The target is an L,D-TPase catalytic domain-containing protein from unclassified Candidatus Omnitrophota, possibly a single domain of it: MRRSNNLLSDKLTLGEKLKISTYKLSIVIDKSQNTLILKGNEELLKTYTVSTGSNNSTPVGVFKITDKLIHPTWYKPDGKVIPYGSPENLLGTRWMGLTKEGYGIHGTLKPEKLGQQITDGCIRMRNEEVEELYGIITPGTEVTIVD

The starting design is a 77-residue minibinder: QPKIRLFTFHFPDGKTRTVRFPVVKSAFPQEVTFSYKGKEITLIVDEKEGTATVIVDGKTYTKPLEGDDYDYNIKIQ

Predicted structure:
């Protein structure tokens, strides 16, 4: 990486993604800074601006990535099923679930609102950035959420 | 409420995993990837082409979408 622990970094190249895919990867989500930190072999690789739960509601703890979805359908708690492509589907282009049921890392239709504690508890990020993570993160990847 | 297709994966230990996809009129394939005992499994449902594709151990298995319930027997090596 040409840049060290900067809050903003260039999009990862194909060569960087291939090299990183050989690393032991983990994610740290810092609620106080609304930042997702991608780590590999114990080193910071890239940071991403995210939104987390309102009233500090995103759970603190150690979790793992479960399911990864492309073009996710949103199964709402009220029983409504919102398909991908609907303007009502707030998940964006990707979903990566956590071992805390009902929580995940996903995209957004409103990237201008990122960087705030405004969600229902899920971690929201830019579509192009969650697509980048999706391409390198595997099920079982550790996700640590801190205050 | 759309109809739901159920994709059930059967493992040698008698455990199962069921994935749900809505039957939607969409140009966009739906995809899920998950892991079971170190084996990564990808399911792609393409309503436009009418196919369900499973990728496991680098091998691809495609069959037509001809109903609501699908069963796959997965070997764990």
């Amino acid at each position: 990486m040409r840049r060290s622990n900067n809050l903003l970094s260039d999009k990862l190249t194909l060569g960087e993604k291939l090299k990183i895919s050989t690393y032991k990867l983990s994610i740290v989500i810092d609620k106080s800074q609304n930042t997702l930190i991608l780590k590999g072999n114990e080193e910071l690789l890239k940071t991403y601006t995210v939104s987390t739960g309102s009233n500090n509601s995103t759970p603190v703890g150690v979790f793992k990535i479960t399911d990864k979805l492309i073009h996710p359908t949103w199964y709402k708690p009220d029983g409504k099923v919102i398909p991908y492509g609907s303007p009502e589907n707030l998940l964006g282009t990707r979903w990566m679930g956590l071992t805390k049921e009902g929580y995940g890392i996903h995209g957004t239709l409103k990237p201008e609102k990122l960087g705030q504690q405004i969600t229902d508890g899920c971690i929201r990020m830019r579509n192009e950035e969650v697509e980048e993570l999706y391409g390198i993160i595997t099920p079982g990847t550790e996700v640590t959420i801190v205050d | 409420q759309p109809k739901i297709r159920l994709f059930t994966f059967h493992f040698p230990d008698g455990k199962t995993r069921t994935v749900r996809f809505p039957v939607v009129k969409s140009a966009f394939p739906q995809e899920v990837t998950f892991s079971y005992k170190g084996k990564e499994i990808t399911l792609i449902v393409d309503e436009k082409e009418g196919t369900a594709t499973v990728i496991v151990d680098g091998k691809t298995y495609t069959k037509p979408l001809e109903g609501d319930d699908y069963d796959y027997n997965i070997k764990i090596q």

The target's site comprises a strand from Thr66 to Ile70, a stretch from His71 to Tyr84, and nearby Tyr134, Thr138 and Pro139. The binder's third strand pairs with that target strand, while its N-terminus, second strand and following loop cover the stretch beyond. All structures and binding changes here are computed, not measured. Each step mutates the baseline, the best design so far.

What happens when the binder's Thr18 goes to Val and Gln30 to Thr? The design ranks about the same, and the baseline stays. Neither second-strand residue at 18 keeps a target contact. On the third strand, Gln30 hydrogen-bonds to the target's Thr73, whereas the shorter Thr bonds to the His71 backbone, perhaps an even trade.

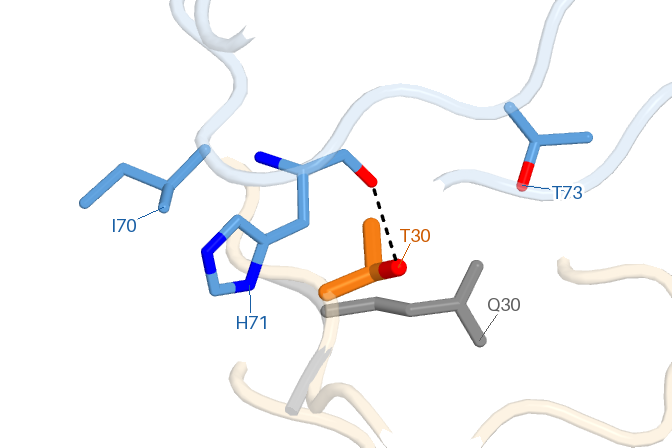
Gln30 to Thr beside the target's Ile70, His71 and Thr73, with the old side chain gray, the new one orange and target residues blue. Dashes in these pictures mark polar contacts in a single prediction; the text counts only contacts that most of the models share.

How does the binder respond to Val32 to Ala with Thr33 to Phe? The modelled interaction gets much weaker. Val32 rests against the target's Asp67 and Leu69, but Ala only grazes Lys68 and Leu69. Phe33 keeps the backbone hydrogen bond with Lys68 and lies against Lys68 and Pro139. Lost packing at 32 or excess bulk at 33 could be responsible.

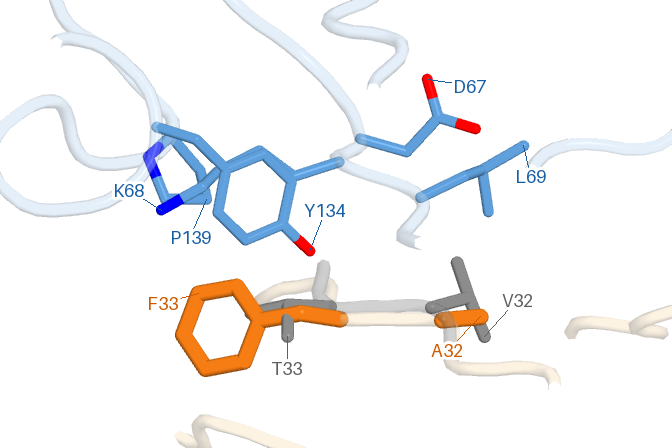
Val32 to Ala and Thr33 to Phe, with the target's Asp67, Lys68, Leu69, Tyr134 and Pro139.

What about Pro2 to Leu, in the binder's N-terminal loop? It ranks far worse. Pro2 sits against the target's Val81, and its ring may steady the chain's end. The variant cannot be placed reliably on the target, so its contacts are unknown.

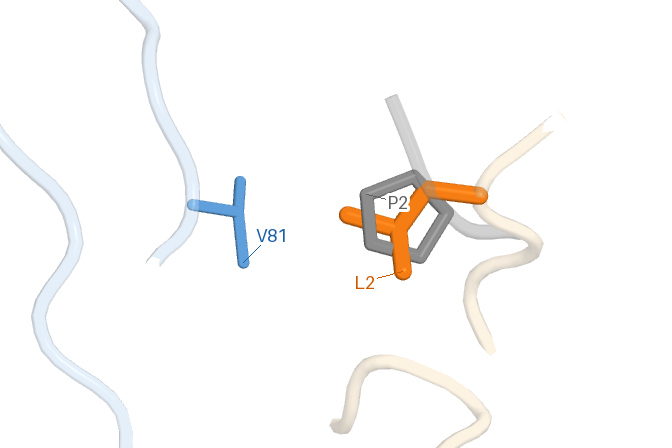
Pro2 to Leu near the target's Val81, with the variant overlaid on the earlier design's pose.

What does Phe21 to Leu do on the binder's second strand? The modelled interaction gets stronger, making this the baseline. Both side chains merely brush the target's Tyr75. Elsewhere, the binder's Ile4 now meets Val81, and its Gln1 exchanges a hydrogen bond to the Gly79 backbone for packing against Lys80. The smaller hydrophobic residue may let its neighbors settle differently.

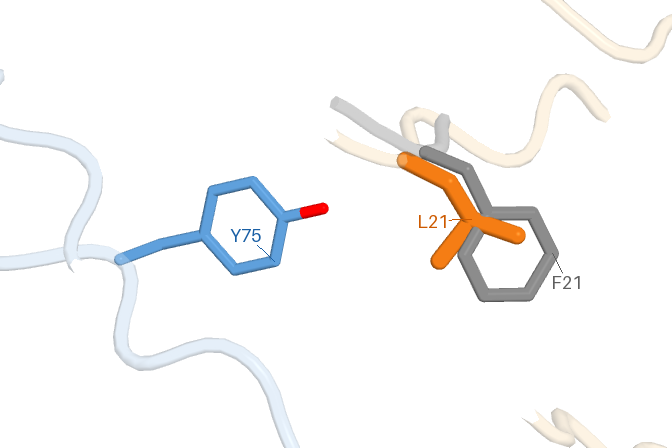
Phe21 to Leu beside the target's Tyr75.

How do Gln30 to Thr and Thr33 to Ile fare together? The design is expected to be a stronger binder, and both mutations carry forward. Thr30 gives up the hydrogen bond to the target's Thr73 and only skims Ile70 and His71. Ile33 retains the backbone bond with Lys68 and the contact with Pro139, whose nonpolar ring may suit it better. Between them, the binder's Glu31 gains a hydrogen bond to the target's Tyr134. Neither mutation can be credited alone.

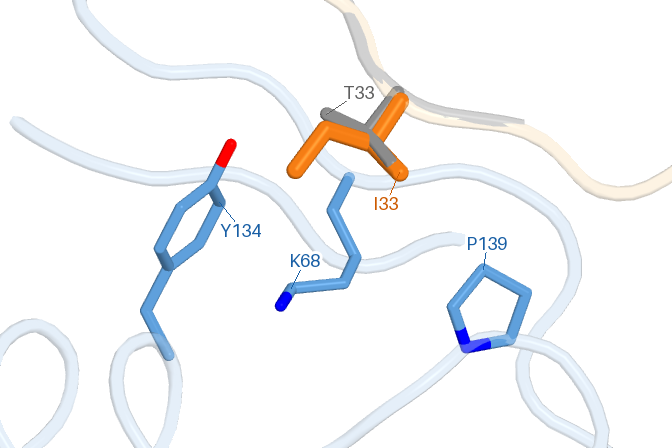
Thr33 to Ile with the target's Lys68, Tyr134 and Pro139.

What follows from Tyr36 to Lys, farther along the binder's third strand? The design ranks worse. Neither residue has a lasting target contact, so the contacts offer no explanation. The aromatic ring might support the binder's own fold.

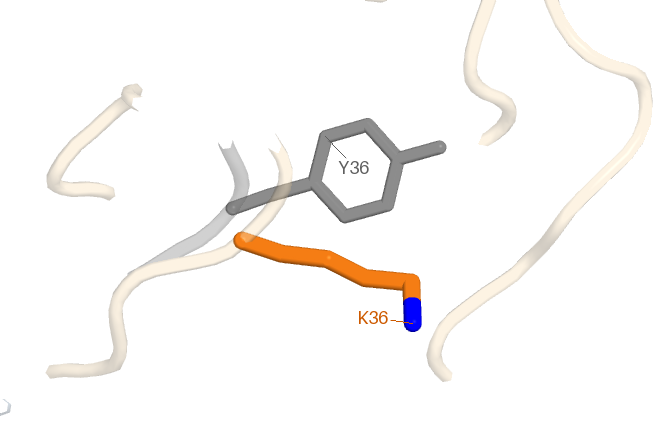
Tyr36 to Lys, with no target residue close enough to draw.

And if the binder's Leu21 goes to Lys and Glu40 to Gln? The modelled interaction gets far weaker. Lys21 still brushes the target's Tyr75, while fourth-strand Gln40 keeps a faint contact with Pro139 but not Thr138. The binder's Pro22 comes away from Pro83, and its Ser35 from Pro139. A charge at 21 may be disruptive, though the pair cannot be separated.

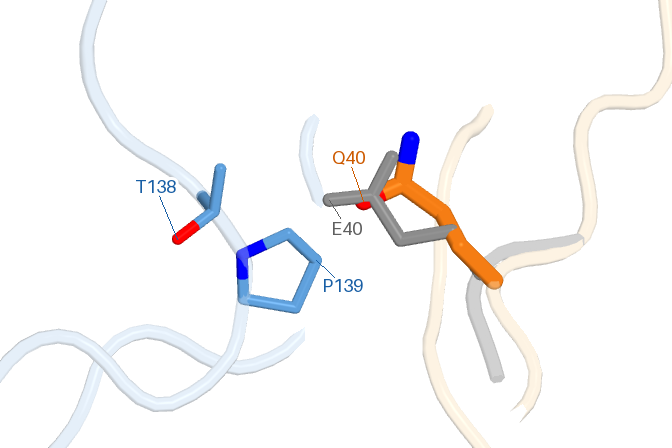
Glu40 to Gln near the target's Thr138 and Pro139.

What comes of Val24 to Ile and Pro29 to Tyr, both in one binder loop? A weaker binder is expected. Ile24 lies against the target's Pro83 as Val did. Tyr29 keeps the backbone hydrogen bond to His71 and adds packing against Ile70 and His71, but the binder's Pro22 loses Pro83. Added bulk or lost proline rigidity may outweigh the new contacts.

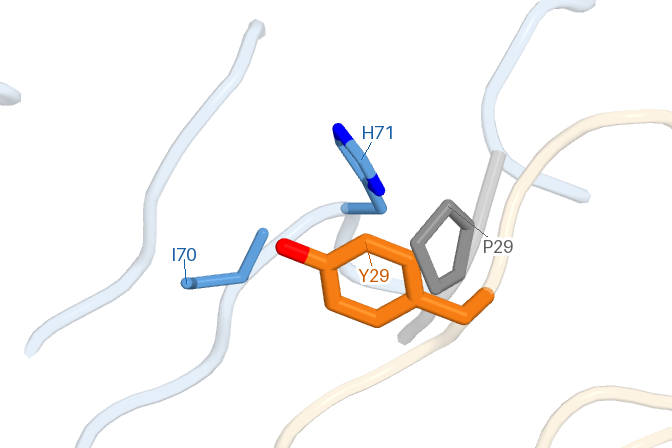
Pro29 to Tyr beside the target's Ile70 and His71.

What if the binder's Leu21 goes back to Phe? It ranks much worse. The light touch on the target's Tyr75 persists, but the binder's Pro22 again leaves Pro83. This single mutation suggests that position 21 acts by positioning its neighbors.

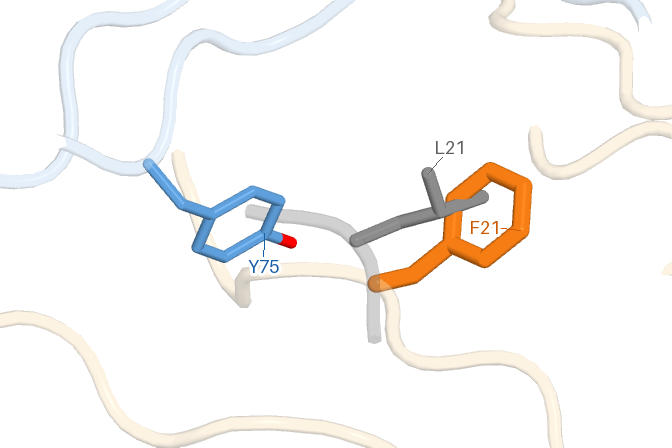
Leu21 to Phe next to the target's Tyr75.

How does the second strand take Arg17 to Asp with Leu21 to Tyr? The design is expected to be a far weaker binder. Arg17 forms a salt bridge with the target's Asp67, which a like-charged Asp cannot do. Tyr21 has no stable contact, and the binder's Pro22 and Ser35 lose the target's Pro83 and Pro139, respectively. Since an aromatic ring at 21 is costly by itself, the salt bridge's share is uncertain.

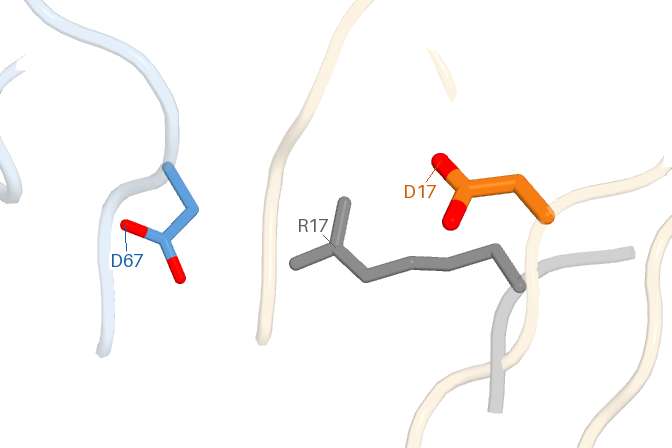
Arg17 to Asp with the target's Asp67.

Where do Ile4 to Met and Phe28 to Pro leave the binder? It ranks better and becomes the baseline. On the first strand, Met4 takes over the contact with the target's Val81. Pro28 nestles against His71 and Tyr84 as Phe did, while the binder's Ser35 loses its packing against Pro139. The contacts do not explain the gain, which might come from a stiffer loop or a more adaptable side chain at 4.

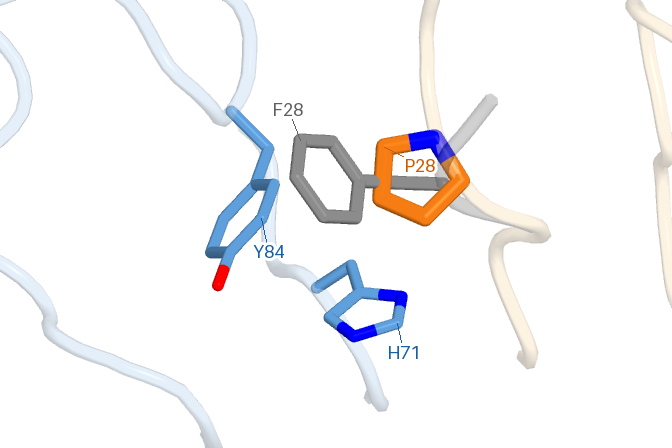
Phe28 to Pro with the target's His71 and Tyr84.

What is the effect of Asp71 to Asn on the binder's seventh strand? The modelled interaction is essentially unchanged, as is the baseline. Neither residue engages the target, so this charge seems unimportant.

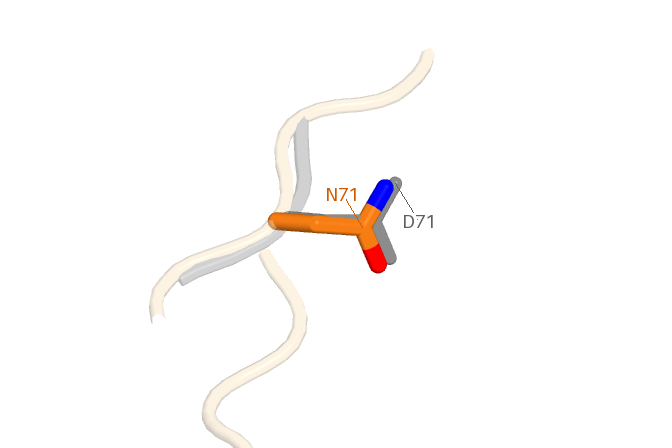
The binder's Asp71 to Asn, with no target residue near enough to show.

What happens when the binder's Glu31 shortens to Asp? The modelled interaction gets weaker. Backbone pairing and packing with the target's Ile70 survive, but the hydrogen bond to Tyr134 disappears, and the binder's Ser35 regaining Pro139 does not compensate. With the charge the same, reach appears to matter.

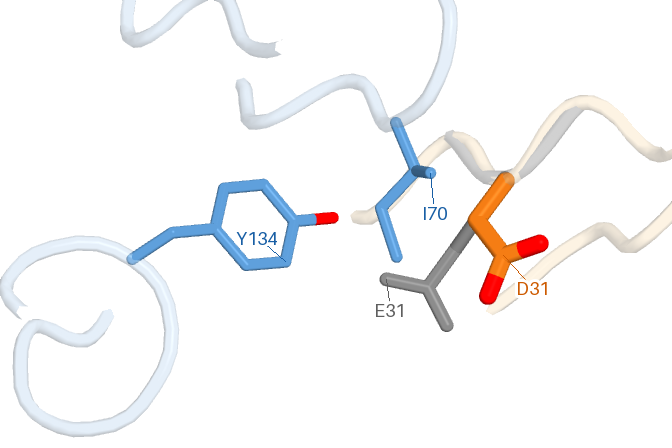
Glu31 to Asp with the target's Ile70 and Tyr134.

How does the binder fare with Gln1 to Lys and Glu31 to Trp? It ranks far worse. Gln1 lies against the target's Lys80 and hydrogen-bonds to the Val81 backbone; Lys does neither, possibly repelled by Lys80. Trp31 keeps the Ile70 contacts but loses the bond to Tyr134. Either mutation could contribute.

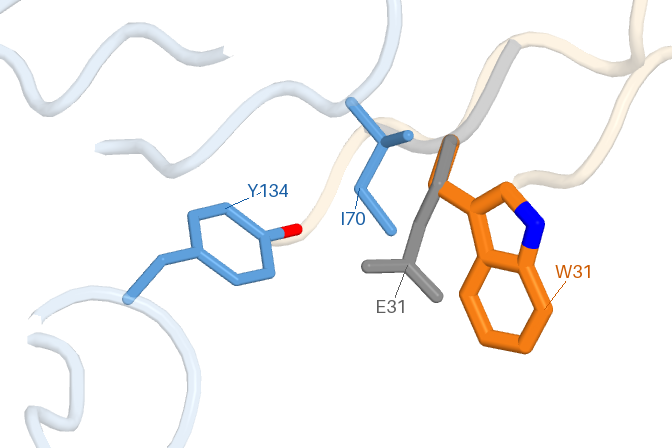
Glu31 to Trp with the target's Ile70 and Tyr134.

What does Pro2 to Leu do now, paired with Ser35 to Ala? The ranking holds about level, and the baseline stays. Pro2 now contacts the target's Pro83, and Leu spans both Val81 and Pro83, perhaps offsetting the binder's Gln1 losing Lys80 and Val81. Ala35, like Ser, just grazes the target's Thr66 and Pro139. The effect of Leu2 apparently depends on the rest of the sequence.

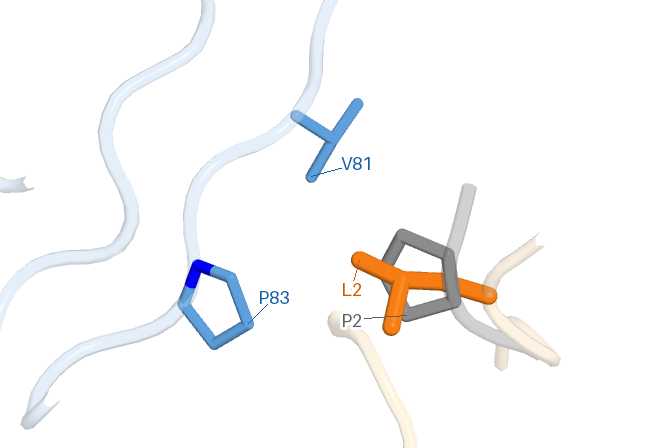
Pro2 to Leu with the target's Val81 and Pro83.

What about Thr60 to Pro on the binder's sixth strand? It is expected to bind about as well, and is not carried forward. Proline often disturbs strands, but neither residue here holds a target contact.

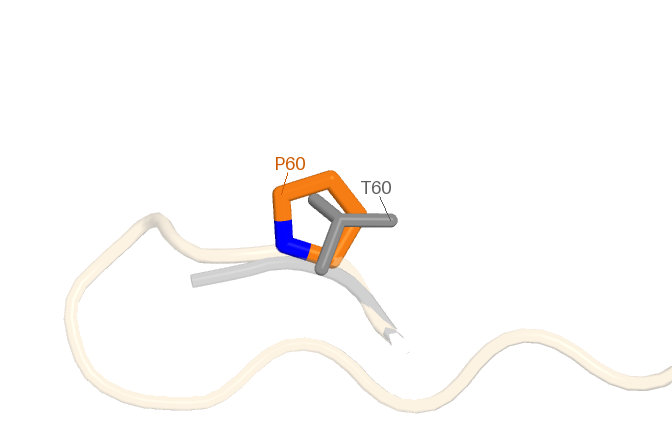
Thr60 to Pro, with no target residue within drawing range.

What results from the binder's Glu40 to Thr? The modelled interaction barely moves, so Glu stays. Its faint contacts with the target's Thr138 and Pro139 vanish, suggesting that they contribute little.

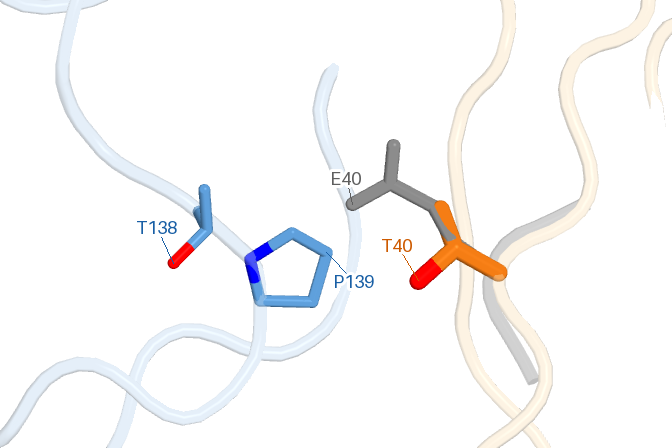
Glu40 to Thr near the target's Thr138 and Pro139.

And the binder's Thr30 to Ser with Glu40 to Asp? The design ranks much the same, leaving the baseline in place. Ser30 skims the target's Ile70 and His71 as Thr did, and Asp40 settles against Pro139 without evident benefit.

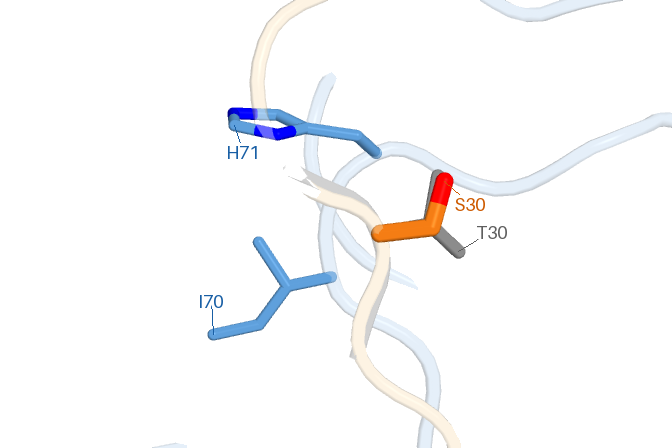
Thr30 to Ser beside the target's Ile70 and His71.

The best design carries Ile4 to Met, Phe21 to Leu, Phe28 to Pro, Gln30 to Thr and Thr33 to Ile. It ranks far better than the start, with a confidently predicted interface: QPKMRLFTFHFPDGKTRTVRLPVVKSAPPTEVIFSYKGKEITLIVDEKEGTATVIVDGKTYTKPLEGDDYDYNIKIQ

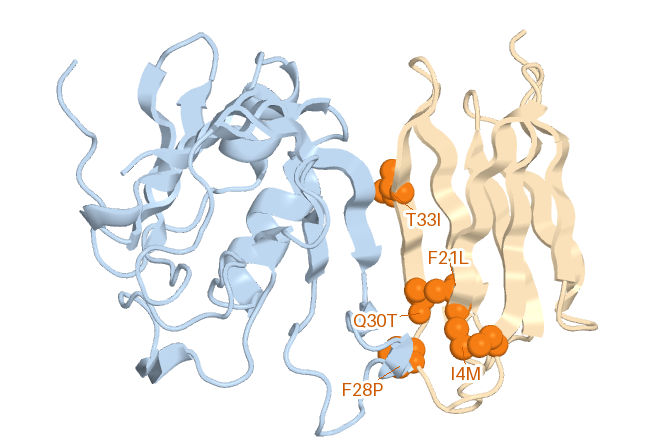
The final complex, target pale blue and binder pale orange, with side chains that differ from the start as orange spheres.

The predictions favor a binder strand that pairs with the target's Lys68 and Ile70. It carries Glu31, long enough to reach the target's Tyr134, and branched hydrophobic residues at 32 and 33 against Leu69 and Pro139. The binder's Arg17 complements the target's Asp67, Arg20 engages Tyr75, and Pro28 and Pro29 meet His71. Nonpolar binder residues at 2, 4, 22 and 24 cover the target's Val81 and Pro83, apparently helped by Leu21. Binder positions 30 and 40 tolerate several polar residues.

The predictions argue against Phe at binder position 21, Asp at 31 and Lys at 36. Lys1, Asp17, Lys21, Tyr21, Ile24, Tyr29, Trp31, Ala32 and Phe33 also merit caution in the binder, though each is tried only as part of a pair.